# An antibody Fv against a DUF1902 domain-containing protein

The binder covered a stretch of β-strands, adjoining loops and one face of a helix on a DUF1902 domain-containing protein from Betaproteobacteria. This surface combined hydrophobic side chains with a histidine and several glutamates.

Target sequence: MNRYCIWFLTPDDEVLRRAEVALDNTIHCHAVLEEIESQLAIDCGLSSVVIMEWKRFEEPAPSPFA

Starting Fv: VH: EVQLVQSGAEVKKPGESLKISCKGSGYTFTRYFIGWVRQMPGKGLEWMGYIEPKKDFKRYSEKFKVQVTISADKSISTAYLQWSSLKASDTAMYYCARSSEESGSGTILGVWGQGTLVTVSS VL: DIVMTQTPLSLSVTPGQPASISCRSSQSLDEEDEPMSLHWYLQKPGQSPQLLIYEVSNRASGVPDRFSGSGSGTDFTLKISRVEAEDVGVYYCMQTLNALPTFGQGTKVEIK

Structure prediction before any mutation:
Amino acid sequence: MNRYCIWFLTPDDEVLRRAEVALDNTIHCHAVLEEIESQLAIDCGLSSVVIMEWKRFEEPAPSPFA
Amino acid sequence: EVQLVQSGAEVKKPGESLKISCKGSGYTFTRYFIGWVRQMPGKGLEWMGYIEPKKDFKRYSEKFKVQVTISADKSISTAYLQWSSLKASDTAMYYCARSSEESGSGTILGVWGQGTLVTVSS
Amino acid sequence: DIVMTQTPLSLSVTPGQPASISCRSSQSLDEEDEPMSLHWYLQKPGQSPQLLIYEVSNRASGVPDRFSGSGSGTDFTLKISRVEAEDVGVYYCMQTLNALPTFGQGTKVEIK
């Protein structure tokens, strides 16, 4: 599983929104981005979304009580 | 080869309308953002706004929001920048640019057009 | 809008010497889990701008390794380890936080 942070815009405002997604593949082509956009639109009850940025999660920093 | 070819230089008078173009080739036009950047004579770069052509989604910097219109025609792979009434202060070089493939961001500009010089004088 | 301030505005460098350009933002560009939102462009005389460095420290394709970027928060730096004649032009930083880009005012680099 590849975890990504996705930043996207919606047609109704200028506020950049954030989501986390898990994929079996990497974001290696635009077709993957289109699939994510379709699913985010469904999940948010919107007609469309526009992905502006994405970043694969790296392992979290070590716990602060270490 | 990825290219953005902009329309030719324009000499206009104040109050006239203008629409300049940016034609993309060598890539799938609808899969990338097109941004517009102004450079006034002797000045730096100013971000004007961008369009995501597939969804016709646009955002403008606050400074340009009421001064210009950004649009695209997907059928001919062309983005446009348009004024309804030019002012002398619109005299500048205008660049279009396509988002970079090198990052996960639509706002990082990687491929630039050659620029369109717009001169507005009486 | 986030204001980007570059220093110096003009720089005259002897060939082969290092150069350093600073870029400071009016607010922090660091956001948890967001990509680094600071990039550098070069506009050579009579040419369109070109992407030089993206996401603080990554060189764009074809950019020589004498160019490097660093920084975080509000303070960012572009360094040229050995300036060459082809490096003449105006260098711009650009921030992309919240997908609302703004450029710095530019730093002109000349050969002395």

HC and LC mark the binder's heavy and light chains, and residues without either label belong to the target. Numbering is sequential along each chain. All structures and outcomes were computational predictions focused on the interface, and none was measured. Each step was made on the current lead, initially the starting Fv.

## Step 1: HC E102D/LC T96V

The paired swaps HC E102D/LC T96V left predicted affinity about the same and were not kept. HC position 102 made no stable contact with either side chain, and LC Val96 only grazed Glu53. Elsewhere, HC Arg59 and HC Lys65 lost their contacts with Glu14, at no evident net cost.

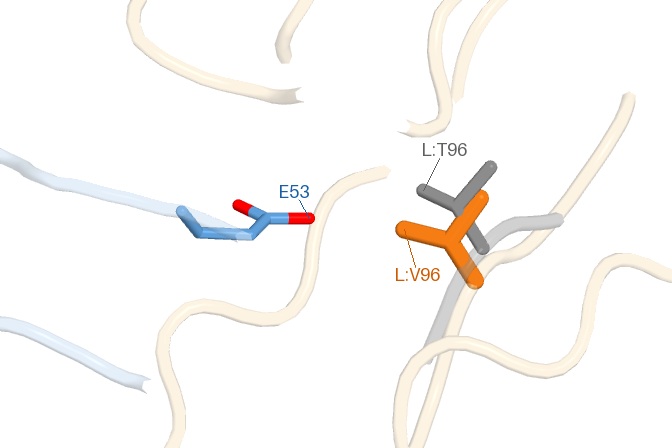
LC T96V beside target Glu53, with the old side chain gray, the new one orange and the target blue. Here and below, any dashes link polar atoms that lie close in one sampled model; only those that persist from model to model count as bonds in the text.

## Step 2: HC G104K/LC D33W

HC G104K/LC D33W was neither favored nor disfavored by the calculation, so the current lead stood. HC Lys104 kept the backbone hydrogen bond with Trp54 and added packing against it. LC Trp33 traded a salt bridge with Arg18 for contact with target Phe57.

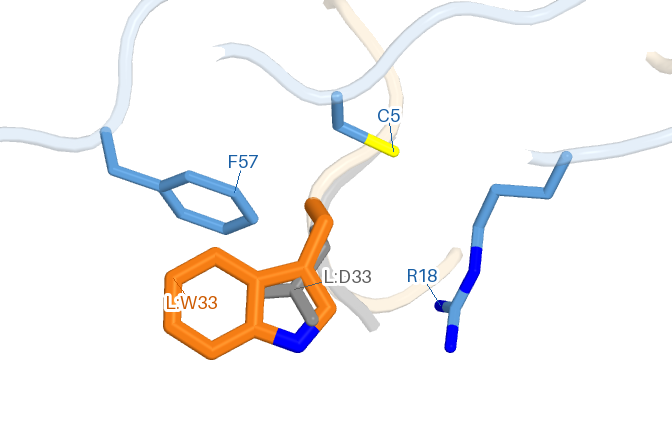
LC D33W with target Cys5, Arg18 and Phe57.

## Step 3: HC F57W

HC F57W was predicted to impair binding and was dropped. HC Phe57 had rested against Leu9, Pro11 and Val50. The variant could not be placed reliably, but the larger indole may have fitted this hydrophobic patch poorly.

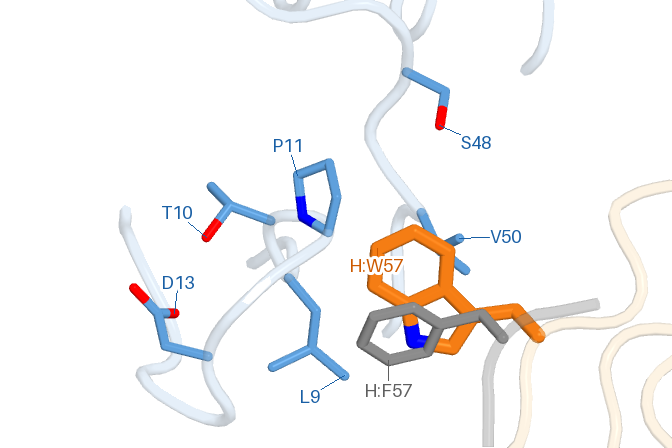
HC F57W near target Leu9, Pro11 and Val50.

## Step 4: HC F33Y

With HC F33Y, predicted affinity was lower, and phenylalanine stayed. Its ring had lain against Val50 and Met52. No dependable model of the variant complex emerged, though an added hydroxyl could be costly to bury among nonpolar side chains.

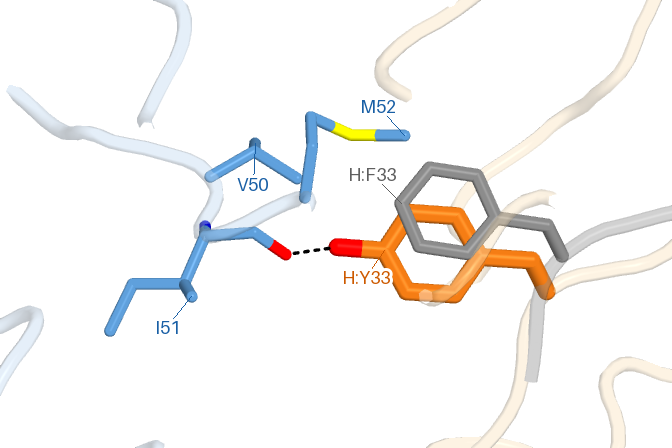
HC F33Y beside target Val50, Ile51 and Met52.

## Step 5: HC E52Y/G104F

HC E52Y/G104F made little difference to predicted binding and was set aside. HC Tyr52 touched Val50, as the glutamate had. HC Phe104 lost the backbone hydrogen bond with Trp54 while packing against His28, Cys29, His30, Leu33 and Trp54. Gains and losses may have cancelled.

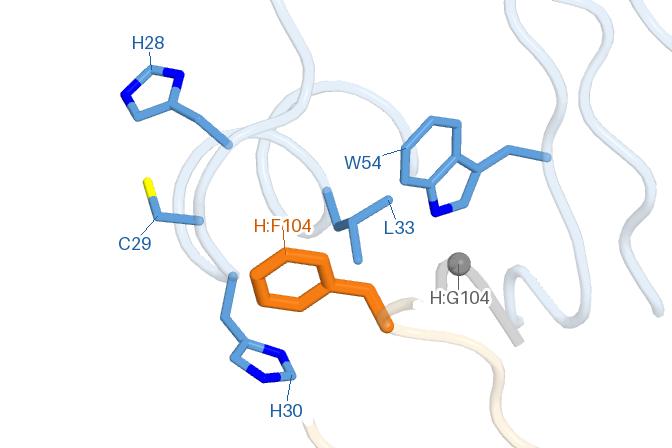
HC G104F with target His28, Cys29, His30, Leu33 and Trp54, the old binder overlaid on the new pose.

## Step 6: HC E52I

HC E52I was disfavored by the calculation and discarded. HC Glu52 had contacted Val50, seemingly a suitable partner for isoleucine, yet the variant's binding mode was uncertain. Isoleucine branches close to the backbone, unlike glutamate or tyrosine, so its shape may have been the obstacle.

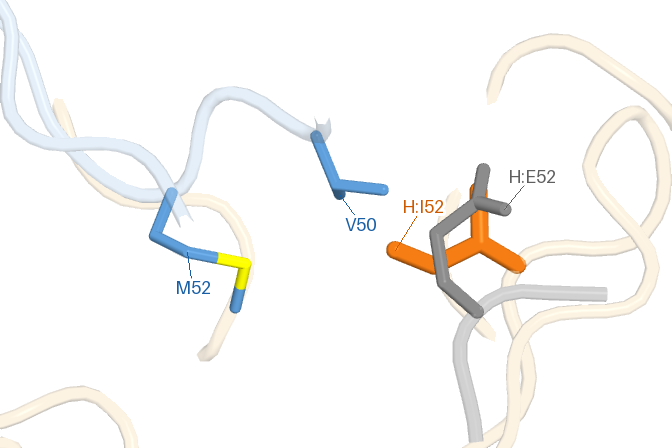
HC E52I next to target Val50 and Met52.

## Step 7: HC F33R/F57M

Predicted affinity decreased with HC F33R/F57M, and neither swap was retained. The pair removed both aromatic rings flanking Val50 and gave no reliable structure. Placing a charge at a hydrophobic patch was a plausible cause, but the two effects could not be separated.

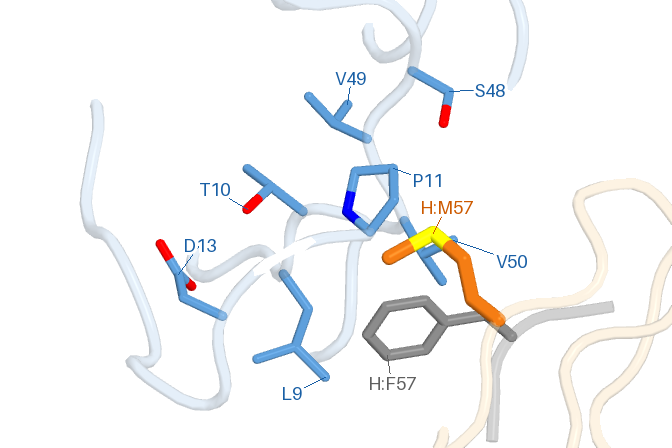
HC F57M near target Leu9, Pro11 and Val50.

## Step 8: HC R31K

HC R31K was predicted to leave binding essentially unchanged and was not adopted. Lysine preserved the positive charge and the packing against His30. The backbone hydrogen bond to His30 disappeared, as did the contact of HC Lys55 with Ser48, suggesting that neither was essential here.

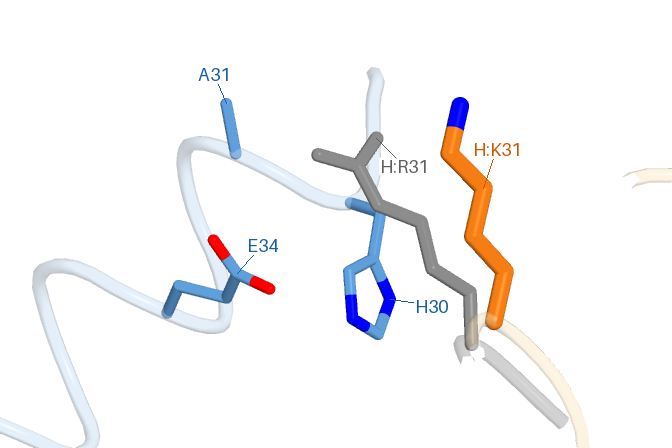
HC R31K beside target His30, Ala31 and Glu34.

## Step 9: LC D33S

Predicted affinity held steady with LC D33S, and the current lead remained. The salt bridge to Arg18 gave way to glancing contacts with Cys5, Trp7 and Arg18. Together with step 2, this suggested that the bridge contributed little.

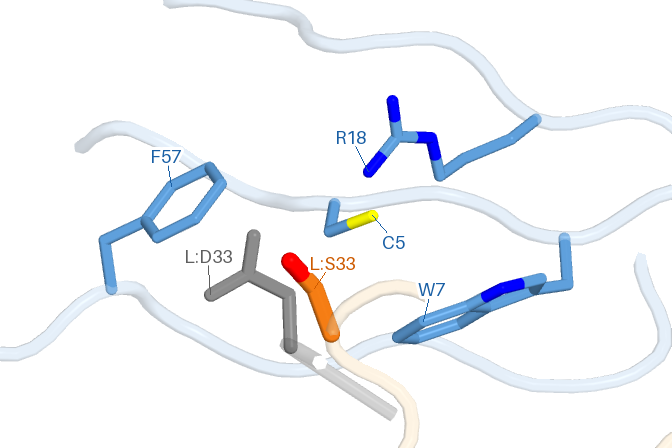
LC D33S with target Cys5, Trp7, Arg18 and Phe57.

## Step 10: HC F33A

HC F33A was predicted to diminish binding and was rejected. The variant's placement was unresolved, but a methyl group probably could not replace the ring's packing against Val50 and Met52. Along with the tyrosine result, this pointed to a need for both bulk and nonpolar character.

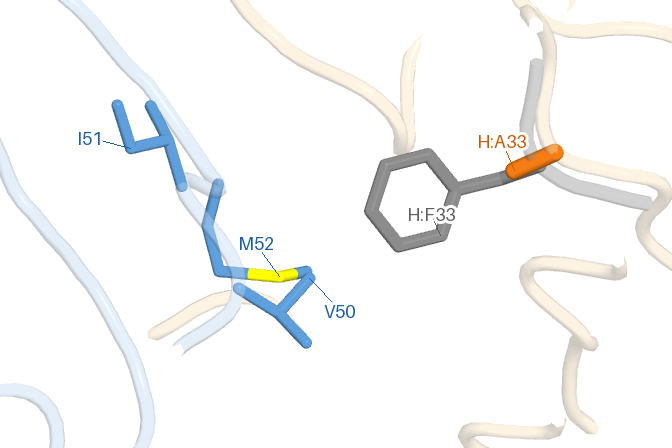
HC F33A beside target Val50, Ile51 and Met52.

## Step 11: HC R31D/E52Y

HC R31D/E52Y was predicted to boost binding greatly and became the current lead. HC Asp31 kept both the packing and the backbone hydrogen bond to His30, although it sat near the similarly charged Glu34. HC Tyr52 maintained contact with Val50. Nearby, HC Lys54 gained packing against Glu34, while HC Lys55 lost its packing with Ser48 and HC Arg59 with Glu14.

An aromatic ring may have covered Val50 better than glutamate did, but the same swap had brought no net gain in step 5. Neither swap was tested alone, and the contacts did not explain the size of the effect.

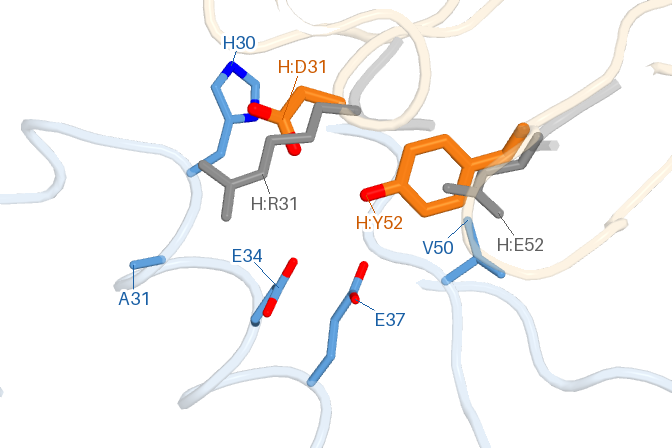
HC R31D/E52Y with target His30, Glu34, Glu37 and Val50.

## Step 12: HC D31G

Predicted affinity was far lower with HC D31G, so aspartate stayed. Glycine lost the hydrogen bond to His30 and only brushed that residue. Farther away, LC Pro35 gained contact with Trp7, and LC Glu55 was no longer close to Glu53. A side chain at HC position 31 probably helped by packing against His30 and restraining the loop.

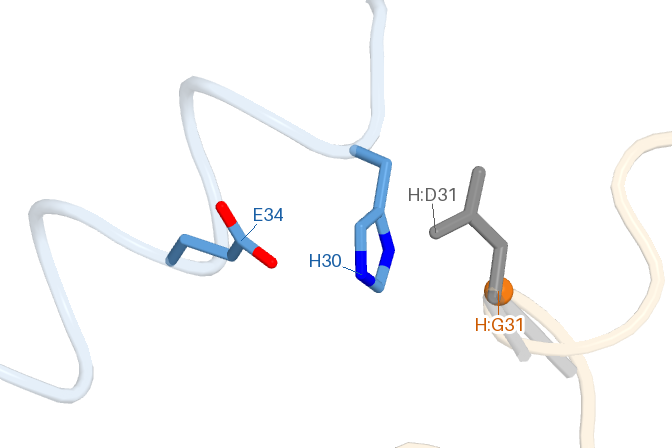
HC D31G next to target His30 and Glu34.

## Step 13: HC S105N

HC S105N was predicted to improve binding and was carried forward. Both serine and asparagine lay against Glu53, so the contacts offered no clear explanation. The larger amide may have complemented this polar neighbor better.

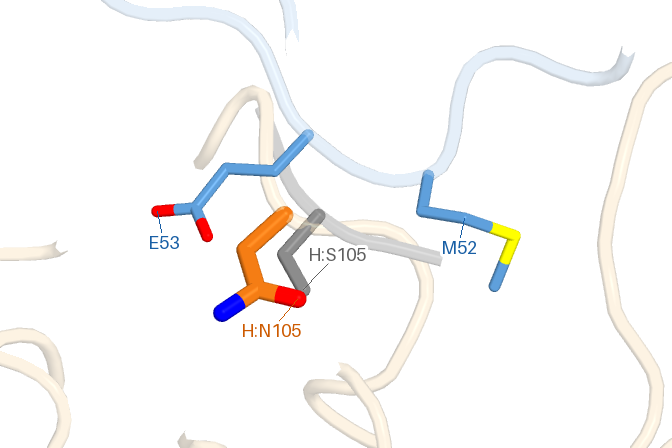
HC S105N beside target Met52 and Glu53.

## Step 14: HC D31H/G106I

HC D31H/G106I came out about even in the calculation and was not kept. HC His31 still touched His30, but without the backbone hydrogen bond. HC Tyr52 gained a hydrogen bond to His30 as HC Tyr32 lost contact with it. HC Ile106 retained the backbone pairing with Met52 and added packing there, which may have offset losses around His30.

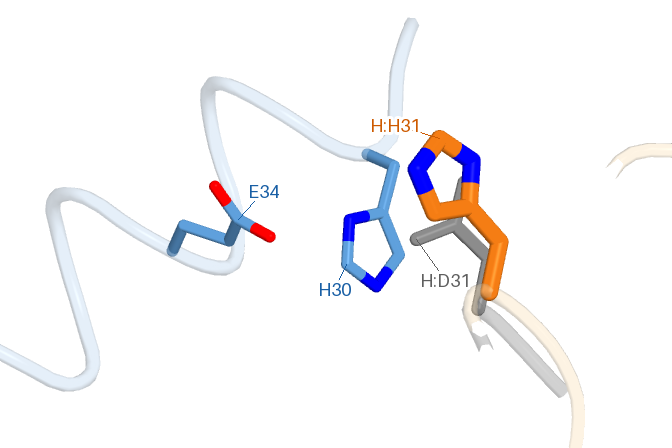
HC D31H near target His30 and Glu34.

## Step 15: HC G106R

Predicted affinity increased with HC G106R, which joined the current lead. Glycine had offered only a backbone hydrogen bond with Met52. Arginine preserved it, packed against Met52 and Trp54, hydrogen-bonded to the backbone of Ile51 and formed a salt bridge with Glu37. Its long aliphatic stem and charged tip apparently suited the space between strand and helix, outweighing the loss of a salt bridge from HC Arg59 to Glu14.

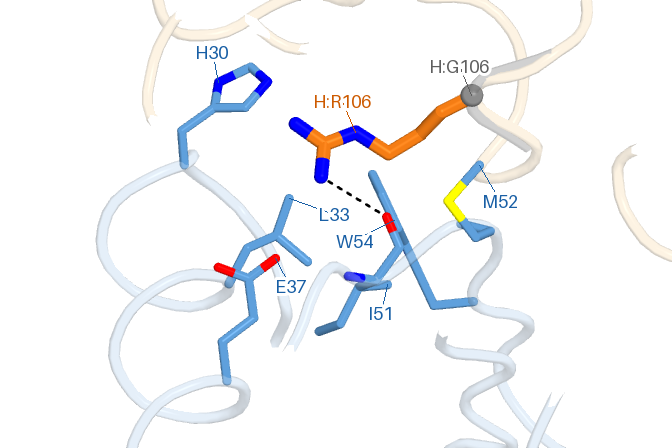
HC G106R with target Glu37, Ile51, Met52 and Trp54.

## Step 16: LC E34Q

LC E34Q left predicted affinity much as it was and was not adopted. Glutamine kept the packing against Trp7 and Leu16 and replaced a close approach of like charges at Glu53 with a hydrogen bond. The contacts did not explain why this brought no benefit.

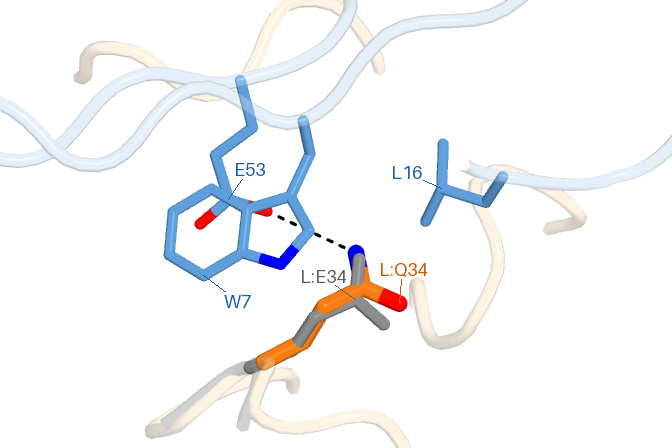
LC E34Q beside target Trp7, Leu16 and Glu53.

## The final design

The best design was the lead from step 15, carrying HC R31D/E52Y/S105N/G106R and an unchanged light chain. Its predicted affinity was far higher than that of the starting Fv, and its interface was modelled with confidence.

Final Fv: VH: EVQLVQSGAEVKKPGESLKISCKGSGYTFTDYFIGWVRQMPGKGLEWMGYIYPKKDFKRYSEKFKVQVTISADKSISTAYLQWSSLKASDTAMYYCARSSEESGNRTILGVWGQGTLVTVSS VL: DIVMTQTPLSLSVTPGQPASISCRSSQSLDEEDEPMSLHWYLQKPGQSPQLLIYEVSNRASGVPDRFSGSGSGTDFTLKISRVEAEDVGVYYCMQTLNALPTFGQGTKVEIK

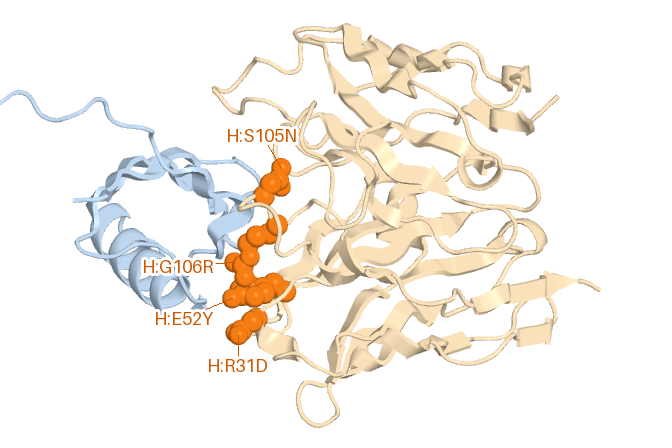
The whole final complex, with the target pale blue, the binder pale orange and side chains that differ from the start as orange spheres.

## What this target wanted from a binder

The predictions favored aromatic cover over the hydrophobic strand surface, with HC Phe33 against Val50 and Met52 and HC Phe57 against Leu9, Pro11 and Val50. HC Tyr52 also lay on Val50, although its benefit appeared only together with HC Asp31. HC position 31 seemed to need a side chain that could rest against His30, with no clear requirement for a particular charge.

In the third heavy-chain loop, the favored design paired the backbone of HC positions 104 and 106 with Trp54 and Met52. Asparagine was preferred to serine at HC position 105, and arginine at HC position 106 combined nonpolar packing with a salt bridge to Glu37. HC Lys54 and HC Lys55 also met the helix's glutamates, though neither was varied.

The light-chain swaps tried offered no predicted gain. The calculations argued against replacing HC Phe33 or HC Phe57, even with another aromatic residue, against isoleucine at HC position 52, and most strongly against glycine at HC position 31.